Shaping a minibinder against a LuxR-type protein

The target is a helix-turn-helix LuxR-type domain-containing protein from unclassified Kiritimatiellaceae: MLDMSRVFIVYSDWAFLKKIEAVISARSDLSLAGVYADEKNLVSALASTPPDLLLIDLDDNEQNRLGWIRQAVVQQPHLVTLVYAKEADDQCVFEAFQSGAYGFLLKEDIPGKLVESLEQVAAGGAPMSAVVARKVIQSFWKSKLYADVDYLSFREREILGLVSRGFTYAEIADEVSISPHTVHSHIKNIYGKLHVNGRKAALKKASLLGLIDTRNIPRTAG

The starting binder has 65 residues in three helices: SETFAELFFKAFREAQKEMKEYLAKEKEEKGAGAALELHDSKEFGLEFFNTMLEKMREKIEKRKQ

Here is the predicted structure of the unmutated complex.
Amino acid sequence: MLDMSRVFIVYSDWAFLKKIEAVISARSDLSLAGVYADEKNLVSALASTPPDLLLIDLDDNEQNRLGWIRQAVVQQPHLVTLVYAKEADDQCVFEAFQSGAYGFLLKEDIPGKLVESLEQVAAGGAPMSAVVARKVIQSFWKSKLYADVDYLSFREREILGLVSRGFTYAEIADEVSISPHTVHSHIKNIYGKLHVNGRKAALKKASLLGLIDTRNIPRTAG
Amino acid sequence: SETFAELFFKAFREAQKEMKEYLAKEKEEKGAGAALELHDSKEFGLEFFNTMLEKMREKIEKRKQ
């Protein structure tokens, strides 16, 4: 069970800050230990008088504030960070969790969901609404697919597809009108990019990444 | 029984934990500045992504048992 006694708030909007302060002040198990809007004062305070919980508004200076979370994780690895924002943009949600956020709250759901989230964290849970969870999943797969498609060349994706359908190197060479030597070079490059050493491992990883048509390789086959 | 979303979230949380331990080791060995550079790097993002996939695969494999 986490000790939620000391709280830092990083704010963007004065009126909304007061809503969060009201939630904290209404609880005897919480203490507002600091309020910040800039990196220097936050980082200094994290080093000298660290809190148990950081609540951070991403509606202002989002990319910089994601960096503040990453820095806080390095400085204080046991710190629990909850992010709040007006909207749950897919990329923002994913980046917040990747930076080390423990939960993501919508401003429209505060104060009610903030109380629930604090109780879930205290019980060892991970507060995430079904909406936020769906966005994390969607952003993860979108990022994976986009990155993988852009990373493998068109010719490499074509050849990988033929490998997944059981074509031999000679058959692939004939299909795409190149030499078998060139096919071998492409396959070596594909395996290098996937960080695998052979066909079985390549197809398994490619299936998980969504790089090949799974109808020819059942996902339950393992 | 667990939904796909629940399995995904468990894998994601486990990946976060492992990557935090990796950052902690980098900090201990090379200092906070090096750990932050690692955390900001493209290589860390790729390792996080790969760790997440391994955790997902493991959970899918266990579910079949």
């Amino acid at each position: 069970m986490l000790d939620m006694s000391r709280v830092f708030i990083v704010y963007s909007d004065w009126a909304f800050l007061k809503k969060i302060e009201a939630v904290i002040s209404a609880r005897s198990d919480l203490s507002l230990a600091g309020v910040y809007a800039d990196e220097k004062n936050l980082v200094s305070a994290l080093a000298s008088t660290p809190p148990d919980l950081l609540l951070i508004d991403l509606d202002d200076n989002e990319q910089n504030r994601l960096g503040w979370i990453r820095q806080a994780v390095v400085q204080q690895p046991h710190l629990v960070t909850l992010v709040y924002a007006k909207e749950a943009d897919d990329q923002c949600v994913f980046e917040a969790f990747q930076s080390g956020a423990y939960g993501f709250l919508l401003k429209e759901d505060i104060p009610g969901k903030l109380v629930e989230s604090l109780e879930q964290v205290a019980a060892g849970g991970a507060p995430m609404s079904a909406v936020v969870a769906r966005k994390v999943i969607q952003s993860f797969w979108k990022s994976k697919l986009y990155a993988d498609v852009d990373y493998l060349s068109f010719r490499e994706r074509e050849i990988l597809g033929l490998v997944s359908r059981g074509f031999t190197y000679a058959e692939i060479a004939d299909e795409v009108s190149i030499s078998p030597h060139t096919v071998h070079s492409h396959i070596k490059n594909i395996y290098g990019k996937l960080h695998v050493n052979g066909r079985k491992a390549a197809l398994k990883k490619a299936s998980l990444l969504g790089l090949i048509d799974t109808r020819n390789i059942p996902r339950t086959a393992g | 029984s667990e939904t796909f979303a629940e399995l995904f979230f468990k894998a994601f949380r486990e990946a976060q934990k492992e990557m935090k331990e990796y950052l902690a080791k980098e900090k201990e060995e090379k200092g906070a500045g090096a750990a932050l550079e690692l955390h900001d790097s493209k290589e860390f993002g790729l390792e996080f992504f790969n760790t997440m996939l391994e955790k997902m695969r493991e959970k899918i494999e266990k579910r079949k048992q």

The site includes a hydrophobic patch around target Phe97, Ile137 and Phe140, covered by the binder's first and third helices. Nearby lie exposed backbone at target Ala101 and Tyr102, and a surface around Arg70 and Val74 that meets the second helix. All structures and outcomes here are computed, and none is measured.

The first mutant changes phenylalanine 8 to arginine and phenylalanine 12 to tyrosine, and is predicted to bind more weakly than the start. The original rings lie against target Val136, Ile137, Phe140 and Phe97. Added charge and polarity may suit this greasy surface poorly, but the mutant has no reliable placement and the effects cannot be separated. Both mutations are dropped.

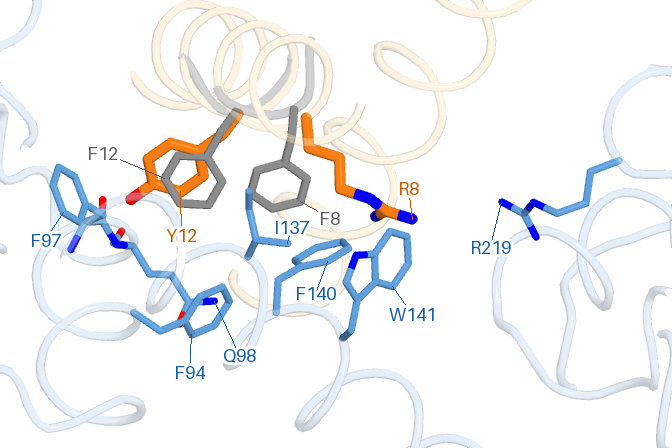
Arg8 and Tyr12 overlaid on the earlier pose near target Phe97, Ile137 and Phe140, with old side chains gray, new ones orange and target residues blue. The close-ups each come from a single predicted structure, whose polar contacts are dashed; the description keeps to bonds found in a majority of the models.

Changing phenylalanine 48 to arginine leaves predicted binding about the same. The ring only grazes target Gln98 and the arginine finds no lasting partner, so little seems at stake. The binder shifts, and the mutation is not kept.

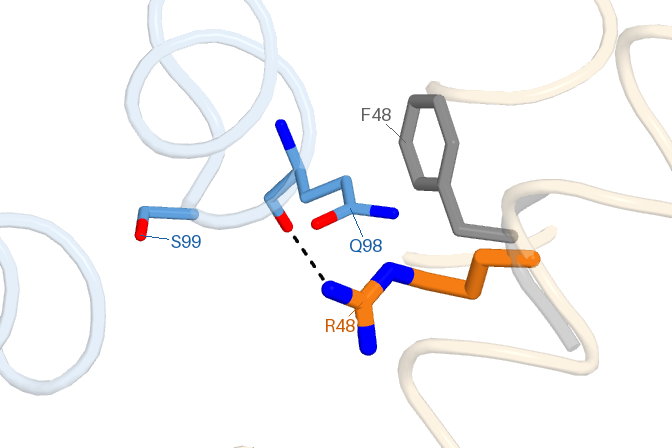
Phenylalanine 48 to arginine, beside target Gln98 and Ser99.

Arginine 57 to lysine is predicted to be tolerated, without gain. The arginine has no regular partner, while the lysine sits near the like charge of target Lys144 in a shifted pose. The starting design stays.

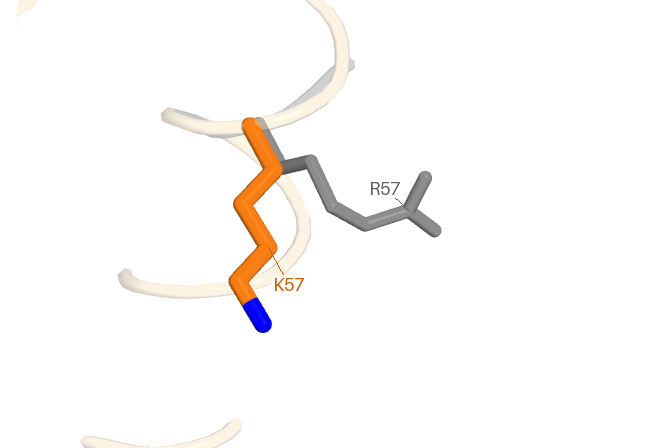
Arginine 57 to lysine, with no target residue close enough to show.

With phenylalanine 49 changed to isoleucine, the modelled interaction gets stronger. The third-helix ring touches target Phe140 and Lys144; isoleucine keeps both and adds Phe94 and Ser143. The smaller, branched side chain probably lets the helix settle differently, and binder Lys42 now forms a salt bridge with target Asp150. This becomes the best design so far.

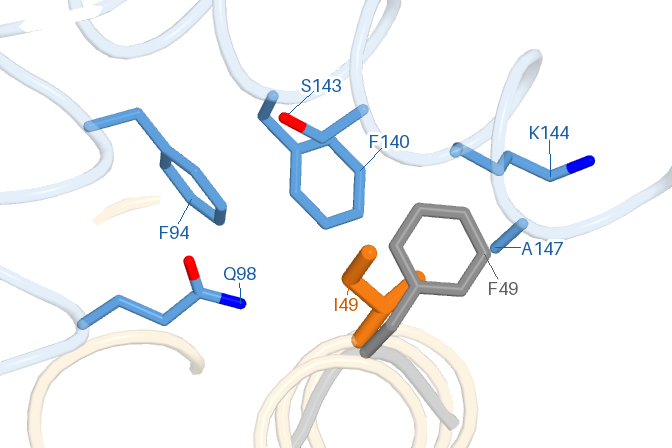
Phenylalanine 49 to isoleucine, among target Phe94, Phe140, Ser143 and Lys144.

Histidine 39 to tyrosine is expected to give a weaker binder. This second-helix histidine rests against target Val73 and hydrogen-bonds to the backbone of Arg70 and Ser99. Tyrosine trades the Arg70 bond for bonds to Gln98 and Gly100, but the binder moves and loses contacts elsewhere, suggesting that the larger ring fits less well. Histidine stays.

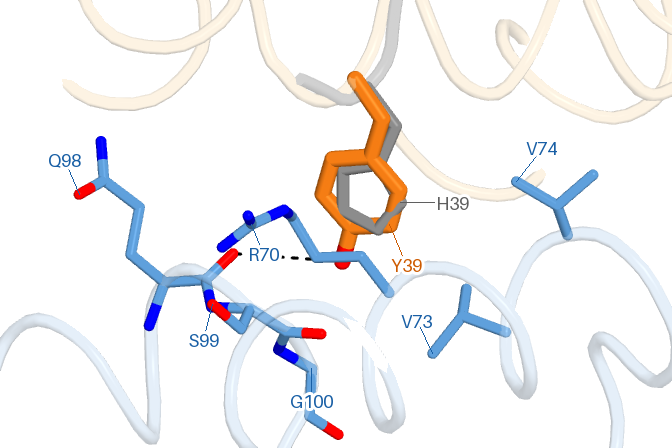
Histidine 39 to tyrosine, near target Arg70, Val73 and Ser99.

A mutant combining phenylalanine 12 to tyrosine, lysine 20 to glycine and glutamate 43 to aspartate is predicted to bind far more weakly, and is discarded. Binder Phe12 touches target Phe94 and Phe97, binder Lys20 touches target Val73, and binder Glu43 has no steady partner. Glycine removes a side chain and can loosen a helix, but no mutation can be singled out, and no dependable pose emerges.

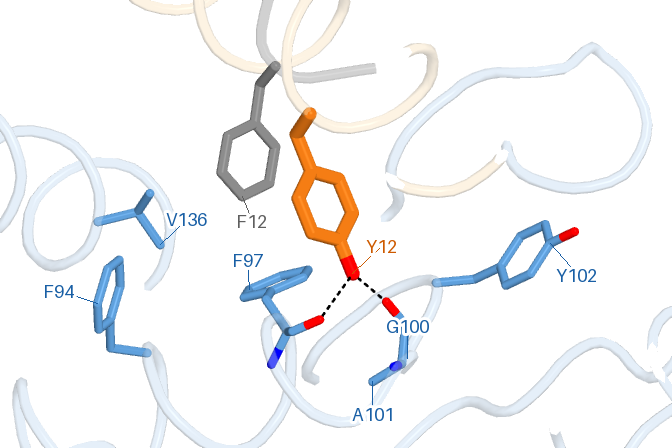
Phenylalanine 12 to tyrosine, near target Phe94, Phe97 and Val136.

Glutamine 16 to leucine is predicted to be severely damaging, and is rejected. From the first helix, the glutamine hydrogen-bonds to the backbone of target Phe97 and Ala101. Leucine cannot make such bonds, which likely explains why the mutant has no convincing placement.

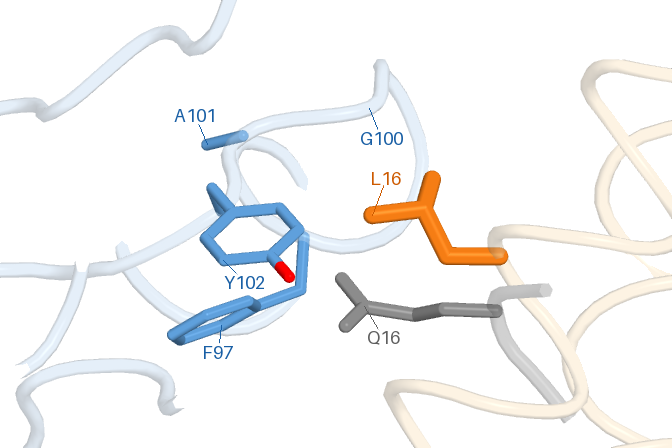
Glutamine 16 to leucine, beside target Phe97, Ala101 and Tyr102.

When lysine 42 becomes isoleucine, the modelled interaction gets much weaker, and the pose is uncertain. The salt bridge to target Asp150 is no longer possible, though a β-branched residue might also disturb the start of the third helix. Lysine is retained.

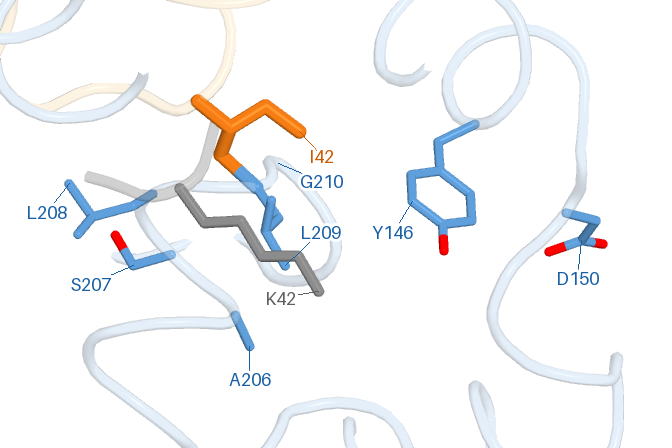
Lysine 42 to isoleucine, near target Tyr146 and Asp150.

The glutamate 47 to serine mutant is predicted to bind more tightly and is carried forward. Glutamate has no lasting contact, whereas serine hydrogen-bonds to the backbone of target Leu152 and touches Phe154. Its small size may allow a closer approach, as binder Met19 and Tyr22 also reach target Phe154 and Arg157. Binder Lys42 loses its salt bridge, so that bridge alone hardly explains the preceding result.

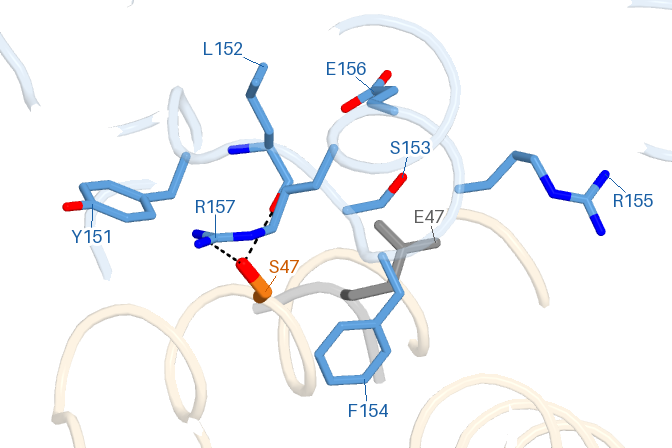
Serine replacing glutamate 47, near target Leu152 and Phe154.

Together, aspartate 40 to asparagine, methionine 52 to isoleucine and leucine 53 to serine are predicted to be advantageous. At binder position 40, a hydrogen bond replaces the salt bridge to target Arg70. Position 52 keeps its contact with target Phe140, while position 53 largely withdraws from Phe140 and Lys144. Binder Ile49 and Asn50 now engage that lysine, perhaps using the freed room. All three mutations are kept, their separate contributions unknown.

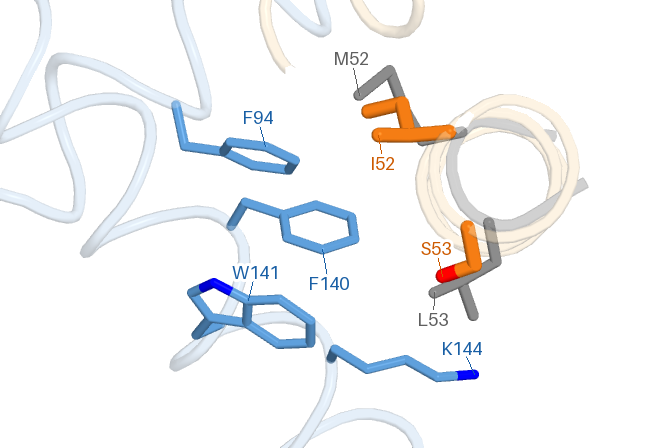
Methionine 52 to isoleucine and leucine 53 to serine, near target Phe140 and Lys144.

Changing phenylalanine 4 to tyrosine along with leucine 38 to phenylalanine is expected to yield a stronger binder, and both are adopted. Neither position touches the target consistently before or after. Binder Phe44 gains contact with target Gln98 while hydrogen bonds elsewhere disappear, so the contacts leave the gain unexplained.

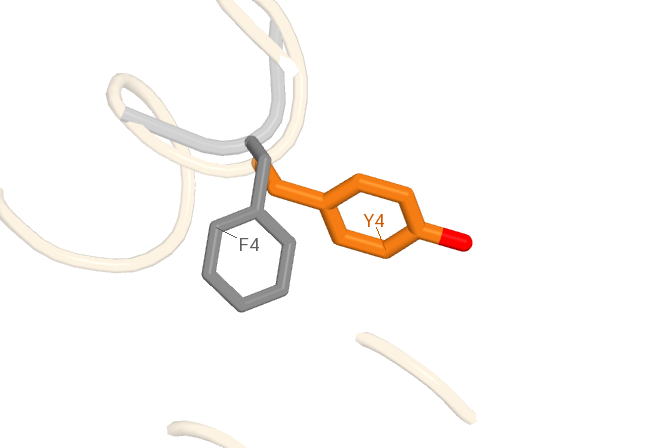
Phenylalanine 4 to tyrosine, with no target residue within drawing range.

Made alone, phenylalanine 8 to arginine is predicted to weaken binding. Arginine still reaches target Ile137 and adds Trp141, but leaves Val136 and Phe140 as the binder shifts. A charged group seems a poor substitute for a ring on this patch, and phenylalanine stays.

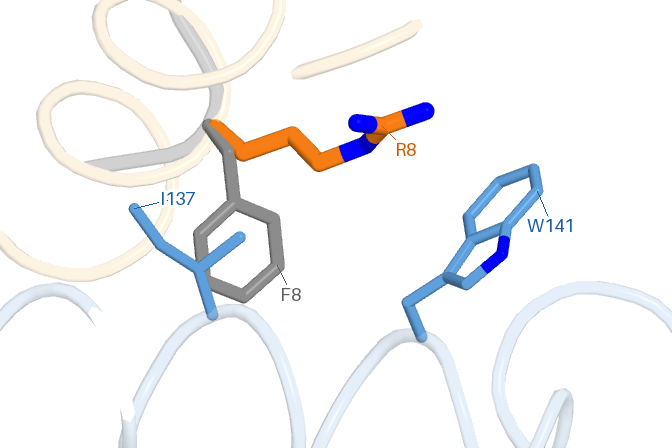
Phenylalanine 8 to arginine, beside target Ile137 and Trp141.

The histidine 39 to glutamate mutant is expected to be a far weaker binder and is set aside. It has no credible pose, despite the positive charge of target Arg70 nearby. Taken with the tyrosine result, this suggests that the spot needs histidine's compact ring and its ability to donate hydrogen bonds to backbone.

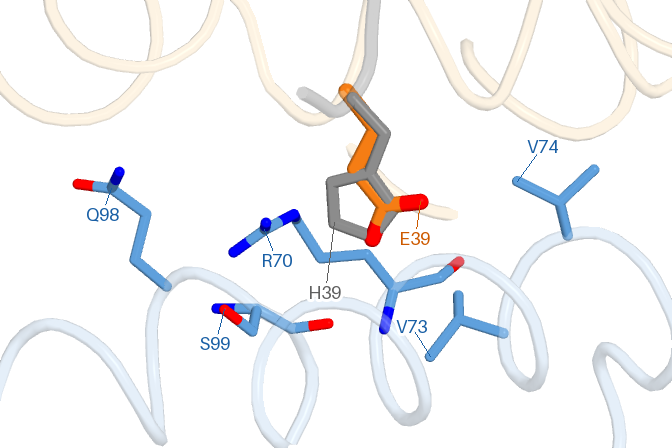
Histidine 39 to glutamate, overlaid on the earlier pose near target Arg70, Val73 and Ser99.

With phenylalanine 12 to tyrosine and arginine 57 to asparagine, the modelled interaction gets weaker. Tyrosine keeps target Phe97 and bonds to the Ala101 backbone, but loses Phe94 and Val136 in a shifted pose. Binder position 57 has no steady contact either way, making tyrosine the likelier cause, although it is never tested alone. Neither mutation is kept.

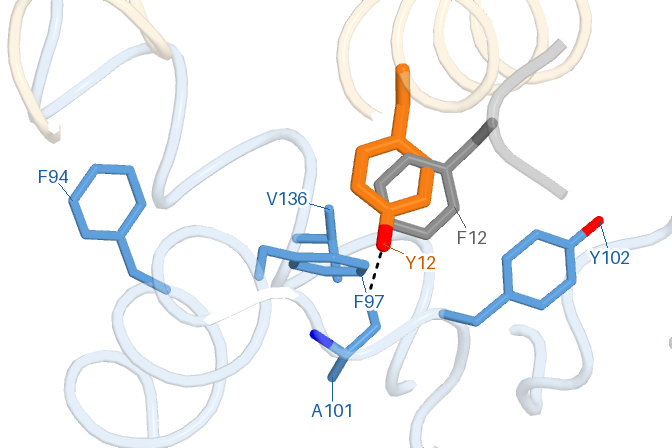
Phenylalanine 12 to tyrosine, among target Phe94, Phe97, Ala101 and Val136.

Lysine 27 to alanine makes little difference to predicted binding. The lysine hydrogen-bonds to the backbone of target Val74 and Gln75, while alanine merely brushes Val74. Those bonds may be worth little, or new contacts in the shifted pose may compensate. The best design so far is unchanged.

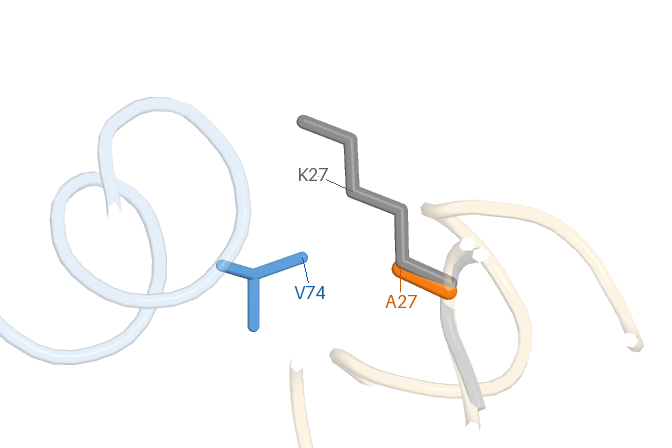
Lysine 27 to alanine, beside target Val74.

Phenylalanine 12 to methionine is predicted to tighten binding and is kept. Methionine holds target Phe94 and Phe97 while giving up Val136, and binder Phe48 and Ile52 gain contacts with Phe97 and Phe94 respectively. A flexible, nonpolar chain plausibly lets its neighbours close in, as the bulkier, more polar tyrosine may not.

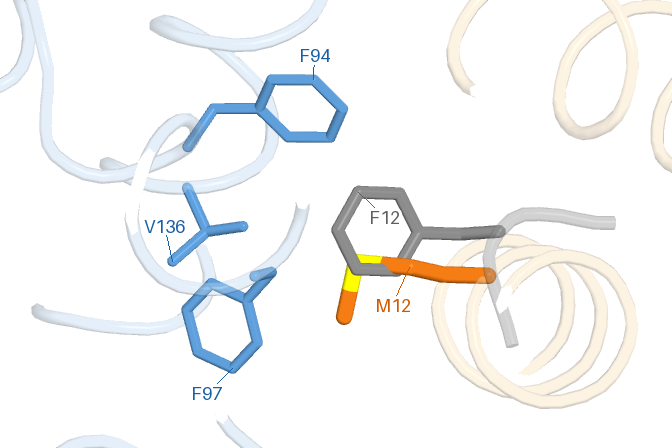
Phenylalanine 12 to methionine, near target Phe94, Phe97 and Val136.

This mutant is the best design overall, with a confidently modelled interface, and is predicted to bind far more tightly than the start: SETYAELFFKAMREAQKEMKEYLAKEKEEKGAGAALEFHNSKEFGLSFINTISEKMREKIEKRKQ

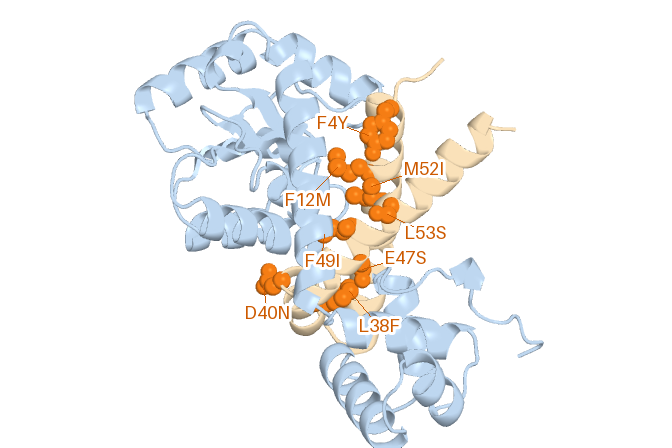
The final complex, with the target pale blue, the binder pale orange and side chains that differ from the start as orange spheres.

For this target, the predictions favor nonpolar cover over Phe94, Phe97, Ile137 and Phe140, supplied by binder Phe8, flexible Met12 and branched Ile49, with Phe48 and Ile52 alongside. They also favor precise hydrogen bonding to the target's backbone: binder Gln16 to Phe97 and Ala101, and binder His39 to Arg70 and Ser99. Lysine at binder position 42 and serine at 47 are preferred for less certain reasons, since neither keeps a target contact in the final model. Binder positions 27, 48 and 57 each tolerate the single substitution tried. The predictions argue against arginine at binder position 8, leucine at 16, tyrosine or glutamate at 39, isoleucine at 42 and, probably, tyrosine at 12.